A binder for this site on the DUF4142 domain-containing protein from Cytophagales faces a mixed chemical problem: a helical surface where nonpolar side chains lie among hydrogen-bonding groups, with charged residues nearby.

The target sequence is: MASCQSNSYYNAMNTNQQRFDGWQEENAIFLTETHDQILLIEDLSELAQKSATLRETYLLAEDIEKEMADLQLSYQVEATIHRIKLASALSESSDKVLNKLETISDDNFDQVFLQYLKSELNDLQQEVIAYKKEGHNDRIRELADKVNDLIDDLNETKKQLS

The starting minibinder, 84 residues long, is: SAREFVKFLAKDLEELEELEKIVKFILKELIKVQQQEIDLDEEGEDSDEEEAEEIEEIIEIMREALIILYEILMETQKIKKEKQ

Backbone model:
Amino acid sequence: MASCQSNSYYNAMNTNQQRFDGWQEENAIFLTETHDQILLIEDLSELAQKSATLRETYLLAEDIEKEMADLQLSYQVEATIHRIKLASALSESSDKVLNKLETISDDNFDQVFLQYLKSELNDLQQEVIAYKKEGHNDRIRELADKVNDLIDDLNETKKQLS
Amino acid sequence: SAREFVKFLAKDLEELEELEKIVKFILKELIKVQQQEIDLDEEGEDSDEEEAEEIEEIIEIMREALIILYEILMETQKIKKEKQ
């Protein structure tokens, strides 16, 4: 049976699709999709704090989880301002990524976590860069810029991510 | 200016924590009122036209308050980071 949590993402997307059209629907898609990515990065980092074998991996995961949690308030405020519904749990595809990492052996965990983290941060960054260029809502563009700046800072200051 | 006013208010951690609590409270209440509006629309109650209009007015007031307080919170947090 699929997790009840994956239904939250599907329900949010459907609710928003029924409420909005045009560029307002594009805003909802951007916020719901990038919010799911942020939740995934947060959950991957939480898992890494339990499963990392190296101290440097643990410390990175702790920092990443904190940064993603800080973004949650910003996302909730922006979504609420625009009457956009956000999911309370990971999408089905994101949940599969988390589950894959949970199965990785201790010997390989840190390396696979870093690979997943880099991939997810890059994907998120590409999405927020695209919204900065093409987005129609100034407040949401500012949020996208904030996320992009955070990822740039992480890539610059965290040795494991450069 | 508004930036100078925010700096004056953001001089200690207790003020930042209280501001964050207020923003979260308004956020939580606005979500509830928005859901109340949705529930009313789904029921299709013609006799509640005046109530629906009142709910919309409340939503707009709360949205404006949320925007203002959230922006103050963000500027306050930026000031705290600059001091560290």

Each design is made from, and compared with, the best one so far, called the template. All structures and binding effects here are computed, and only experiments could confirm them.

Does p.Lys24Leu + p.Ile67Leu make the binder stickier to the target? No, it is predicted to be less sticky. In the template, Lys24 on helix 2 rests against target Leu73, and Ile67 on helix 3 against target Ile81. The variant cannot be placed reliably on the target, so its contacts are unknown, and neither substitution can be blamed alone.

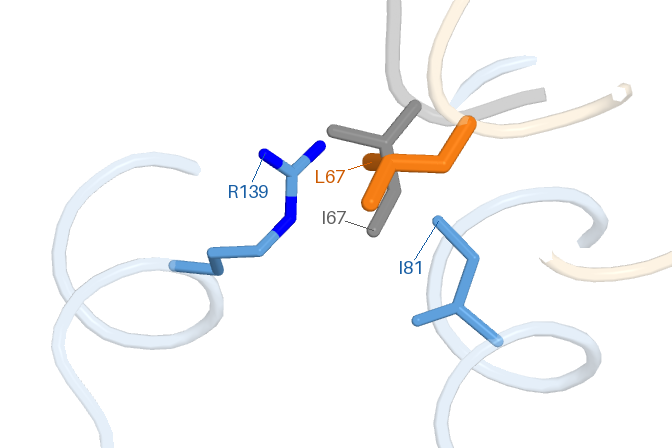
Binder p.Ile67Leu is shown with target Ile81 and Arg139, with the old side chain gray, the new one orange and target residues blue. Only one of the repeated predictions is pictured each time, with dashes for its possible hydrogen bonds; the text goes by what most predictions agree on, which may be fewer bonds.

What consequence does p.Leu27Phe + p.Gln34Asp have for binding? Predicted binding becomes much weaker. On binder helix 2, Leu27 nestles against target Gln76, Val77 and Thr80, while Gln34 hydrogen-bonds to the backbone of that threonine. No dependable complex emerges for the variant. Phenylalanine may be too bulky, or aspartate's charge may be unwelcome.

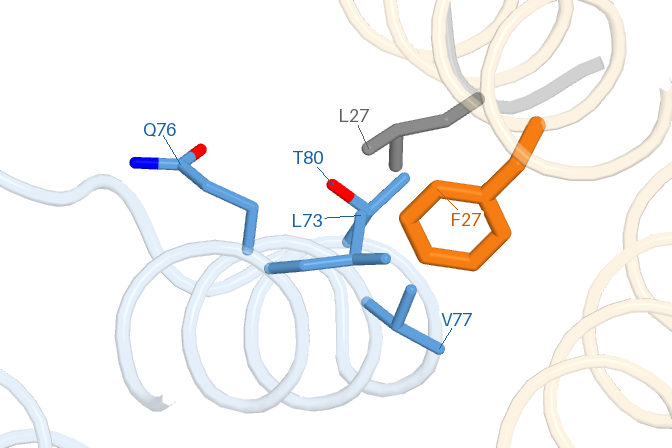
Binder p.Leu27Phe is overlaid on the template's pose, beside target Leu73, Gln76, Val77 and Thr80.

Does p.Leu27Phe + p.Glu37Arg sacrifice binding strength? Yes, a great deal of predicted strength is lost. The template's Glu37, on helix 2, forms a salt bridge with target Arg83, which an arginine could repel. The variant's placement is uncertain. Binder Phe27 features in both large losses, which makes it suspect without isolating it.

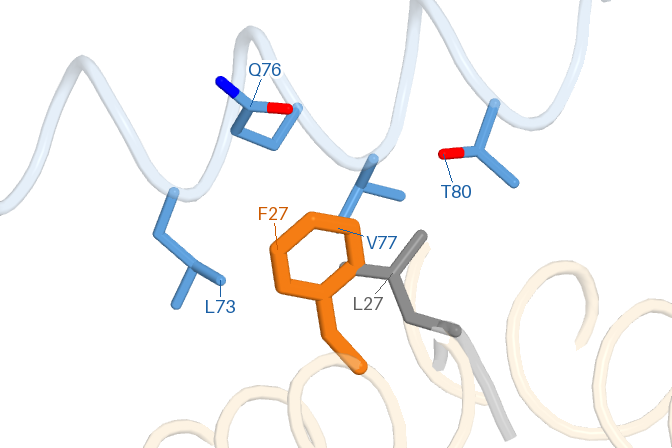
Binder p.Leu27Phe is shown with target Leu73, Gln76, Val77 and Thr80.

Would the p.Tyr70Val variant bind better or worse than the template? Far worse, by prediction. Tyr70 on binder helix 3 hydrogen-bonds to target Ser74 and lies against both Ser74 and Val77. Valine yields no trustworthy arrangement, plausibly because its short side chain can neither reach as far nor form the hydrogen bond.

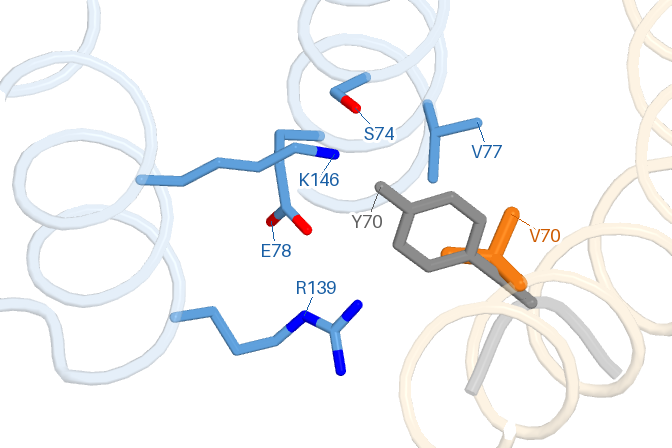
Binder p.Tyr70Val is shown with target Ser74, Val77, Glu78, Arg139 and Lys146.

Assuming the p.Tyr70His variant were built, would it beat the template? The prediction says yes, and it becomes the template. Histidine keeps tyrosine's hydrogen bond to target Ser74 and its packing against Ser74 and Val77. A smaller polar ring may fit more comfortably, but the unchanged contacts do not explain the gain.

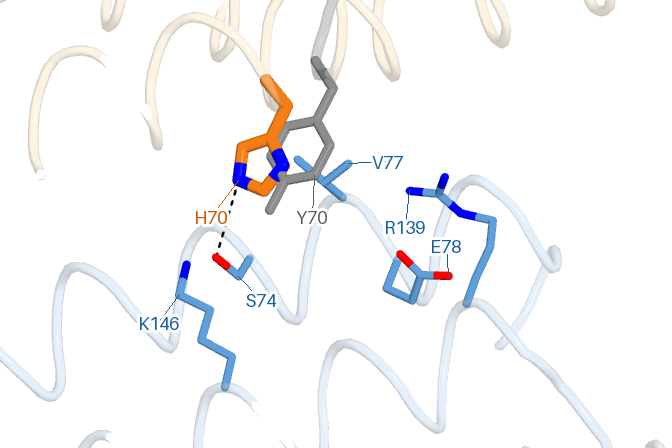
Binder p.Tyr70His is shown with target Ser74, Val77, Glu78, Arg139 and Lys146.

Is the p.Gln34Ile variant worse at binding than the template? No, it is predicted to be better, and it is carried forward. Binder position 34 trades its hydrogen bond to the backbone of target Thr80 for packing against that residue, whose methyl group may suit a nonpolar neighbour. The binder also shifts: its Lys24 gains a salt bridge with target Asp70, and its Ile31 meets target Gln76 and Val77. Meanwhile, binder Leu27 leaves target Gln76 and Thr80, and binder Leu30 leaves Thr80. The gain may reflect this whole rearrangement.

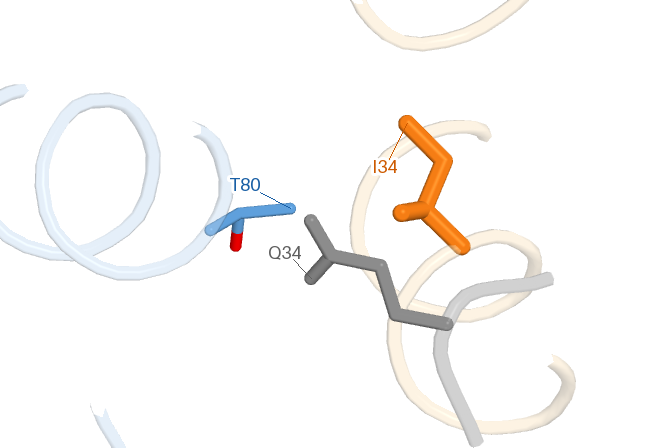
Binder p.Gln34Ile is shown with target Thr80, with the old binder overlaid on the new pose.

Does p.Arg63Ile + p.Leu66Met make the binder stickier? Yes, it is modelled as stickier, and both helix 3 substitutions enter the template. Binder Arg63 touches target Ile81 and hydrogen-bonds to its backbone, but sits near the positive charge of target Arg83. Isoleucine gives up the hydrogen bond, keeps the packing and probably relieves repulsion. Binder Met66, like the leucine it replaces, covers target Val77 and Thr80.

Elsewhere, binder Leu27 gains contact with target Leu73 and Val77, binder Gln77 gains a hydrogen bond to target Asp70, and binder Ile31 leaves target Val77. Neither substitution can take the credit alone.

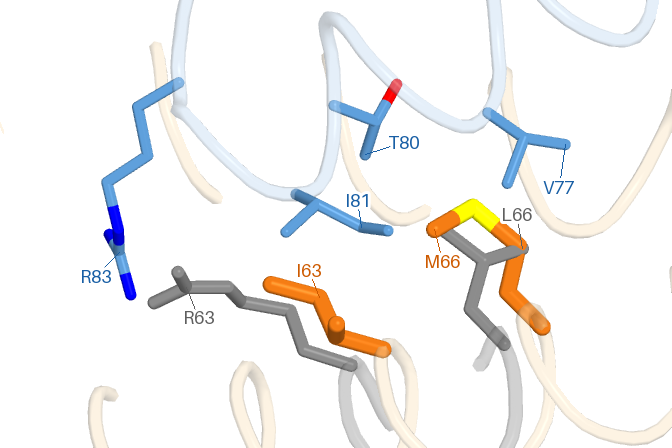
Binder p.Arg63Ile + p.Leu66Met is shown with target Val77, Thr80, Ile81 and Arg83.

What does p.Leu73Met + p.Met74His do to binding? Computed binding becomes much weaker. On helix 3, the binder's own Leu73 only grazes target Leu73, and its Met74 grazes target Lys146. Such faint contacts do not explain why the variant lacks a reliable bound position. The substitutions might disturb the binder's own packing.

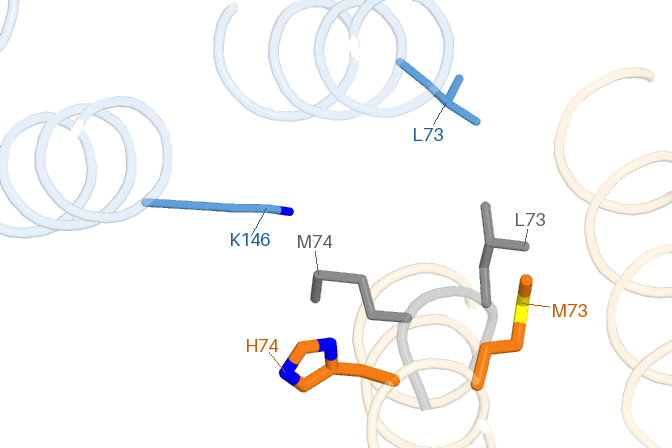
Binder p.Leu73Met + p.Met74His is overlaid on the template's pose, beside target Leu73 and Lys146.

Does p.Glu42Asp + p.Ile63Leu sacrifice binding strength? No, predicted strength is preserved, and the template stays as it is. On binder helix 2, the shorter Asp42 keeps the salt bridge with target Arg19 but no longer packs against it. Binder position 63 switches from target Ile81 to Thr80, while binder Met66 picks up Ile81, perhaps compensating. Binder Gln77 loses its hydrogen bond to target Asp70.

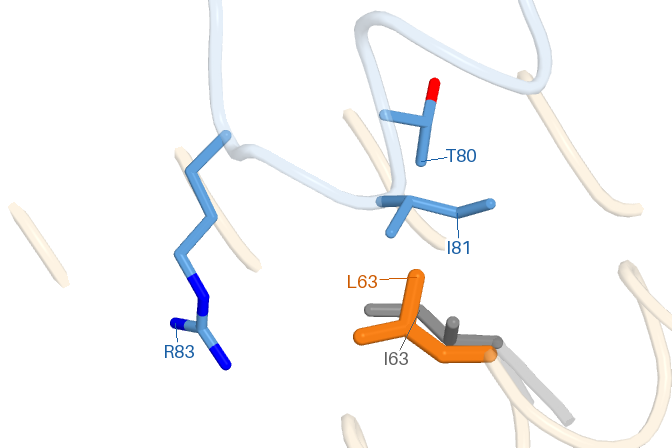
Binder p.Ile63Leu is shown with target Thr80, Ile81 and Arg83.

Would the p.Gln35Val variant bind better or worse than the template? Neither; it is expected to bind about equally and is not kept. Gln35 on binder helix 2 hydrogen-bonds to target Gln76 and Thr80, whereas valine merely brushes target Thr80 and Lys85. The salt bridge from binder Glu42 and the hydrogen bond from binder Gln77 also disappear. These polar links may add little because water competes for them.

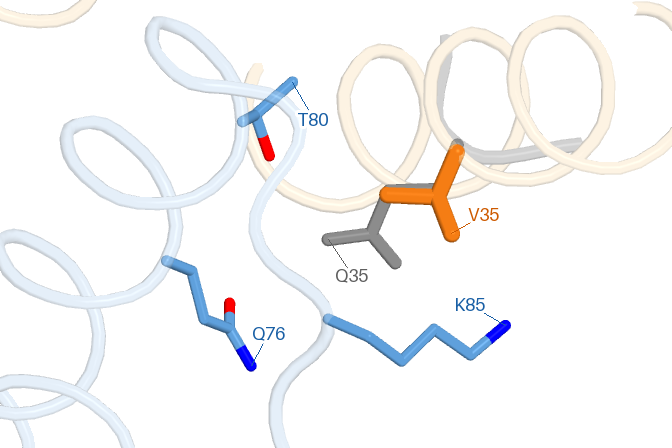
Binder p.Gln35Val is shown with target Gln76, Thr80 and Lys85.

If the p.Gln77Lys variant were built, would it beat the template? Probably not; they are predicted to be even, so the template stands. On binder helix 3, a hydrogen bond to target Asp70 becomes a salt bridge, and binder Glu20 no longer sits close to that like-charged aspartate. Both changes look favorable, but the cost of stripping water from the charges may offset them.

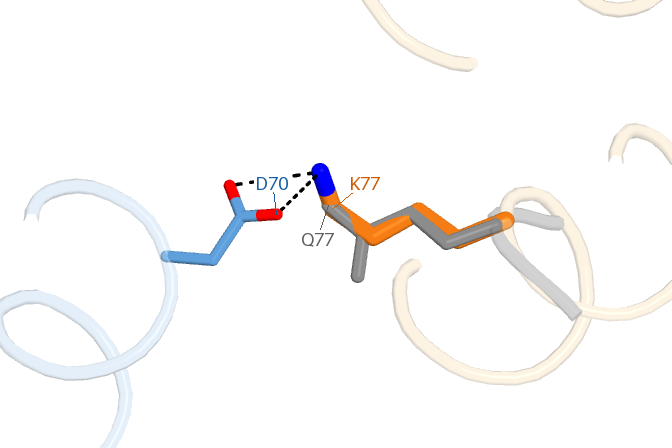
Binder p.Gln77Lys is shown with target Asp70.

Is the p.Glu60Ile variant worse at binding than the template? Yes, it is computed to be far worse. Glu60 on binder helix 3 forms a salt bridge with target Arg83. Isoleucine cannot do so, and no convincing complex is found. This lone substitution suggests that the charge pair matters.

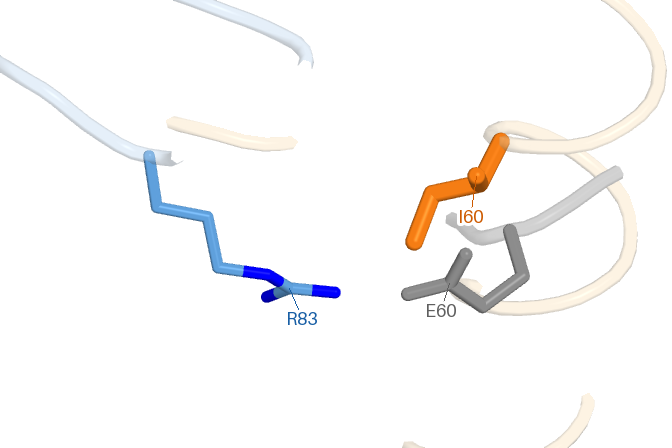
Binder p.Glu60Ile is overlaid on the template's pose, beside target Arg83.

What consequence does p.Glu42Asp have by itself? Essentially none; predicted binding is unchanged, as is the template. Binder Asp42 again keeps the salt bridge with target Arg19 without glutamate's packing, and binder Gln77 loses its hydrogen bond. Either acid seems adequate here.

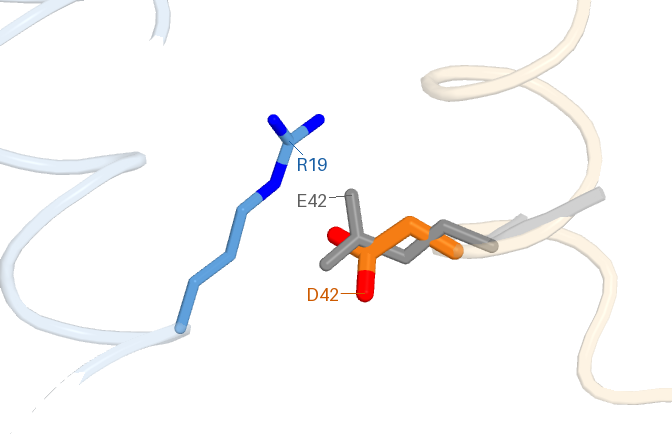
Binder p.Glu42Asp is shown with target Arg19.

Does p.Ile63Leu alone sacrifice binding strength? No, modelled strength holds about level, and the template keeps isoleucine. Binder Leu63 again meets target Thr80 instead of Ile81, which binder Met66 takes up, while binder Glu42 loses its salt bridge with target Arg19. The nonpolar patch appears to accept either shape.

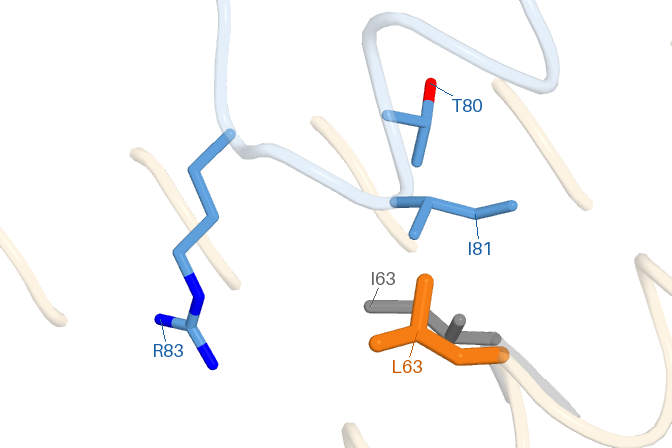
Binder p.Ile63Leu is shown with target Thr80, Ile81 and Arg83.

Does p.Met74Glu cost binding strength? No, predicted strength is about the same, and the substitution is not adopted. Binder position 74 goes from a glancing contact with target Lys146 to a salt bridge. A flexible charge pair at the edge of an interface may bring little net benefit.

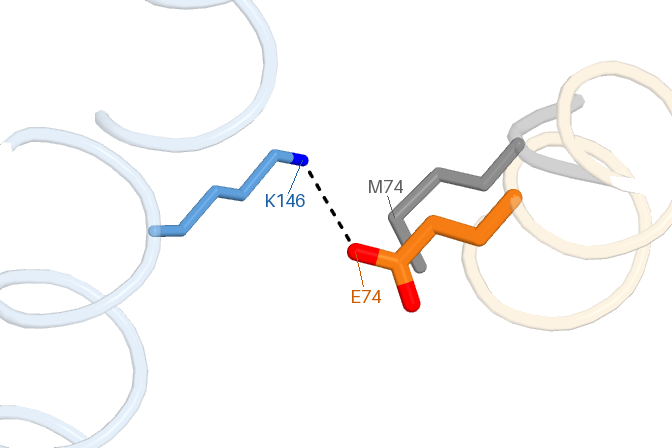
Binder p.Met74Glu is shown with target Lys146.

Would the p.Glu56Asp variant bind better or worse than the template? Neither, by prediction, and the template is retained. Glu56 on binder helix 3 forms a salt bridge with target Arg83, whereas the shorter aspartate makes no lasting target contact. This bridge seems dispensable, perhaps because binder Glu60 pairs with the same arginine.

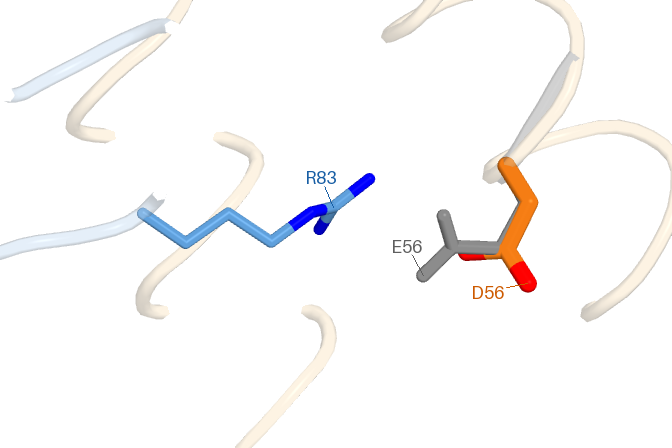
Binder p.Glu56Asp is shown with target Arg83.

Assuming the p.Glu56Ile + p.Met66Glu variant were built, would it beat the template? Probably not; it is predicted to fall far short. The binder loses an acid that pairs with target Arg83 and gains a charge where its Met66 covers target Val77 and Thr80. Its placement becomes unreliable. Burying glutamate against a largely nonpolar surface is a plausible cause, but removing the charge at binder position 56 could also contribute.

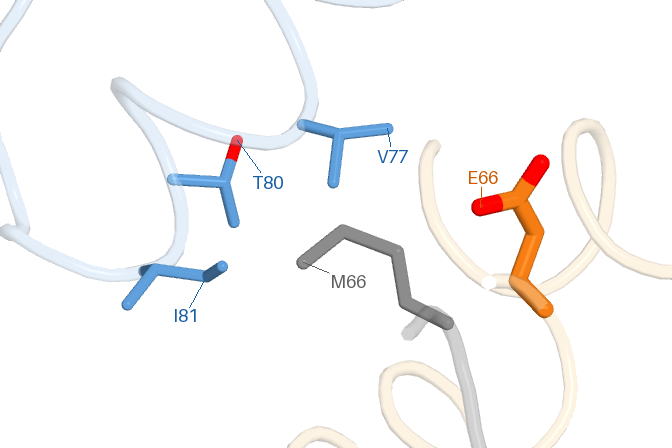
Binder p.Met66Glu is overlaid on the template's pose, beside target Val77, Thr80 and Ile81.

The best design overall carries p.Gln34Ile + p.Arg63Ile + p.Leu66Met + p.Tyr70His. It is predicted to bind far better than the starting design, with a confidently modelled interface.

Its sequence is: SAREFVKFLAKDLEELEELEKIVKFILKELIKVIQQEIDLDEEGEDSDEEEAEEIEEIIEIMIEAMIILHEILMETQKIKKEKQ

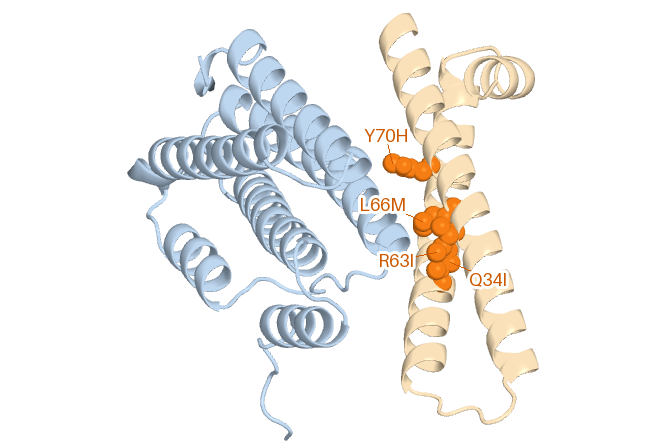
The whole final complex has the target in pale blue, the binder in pale orange and the side chains that differ from the start as orange spheres.

The predictions favor a binder whose helices 2 and 3 lay nonpolar side chains along the target's stretch from Leu73 to Ile81. Binder Leu27, Ile31, Ile34, Met66 and Ile67 supply this surface, along with isoleucine or leucine at 63. At binder position 70 they favor a ring that hydrogen-bonds to target Ser74, with histidine ahead of tyrosine. They also favor keeping binder Glu60 opposite target Arg83, while polar contacts from binder positions 35, 42, 56 and 77 tolerate some change.

The predictions argue against valine at binder position 70 and isoleucine at 60. Less certainly, since the evidence comes from paired substitutions, they discourage a bulky ring at 27, a positive charge at 63 and an acid at 66.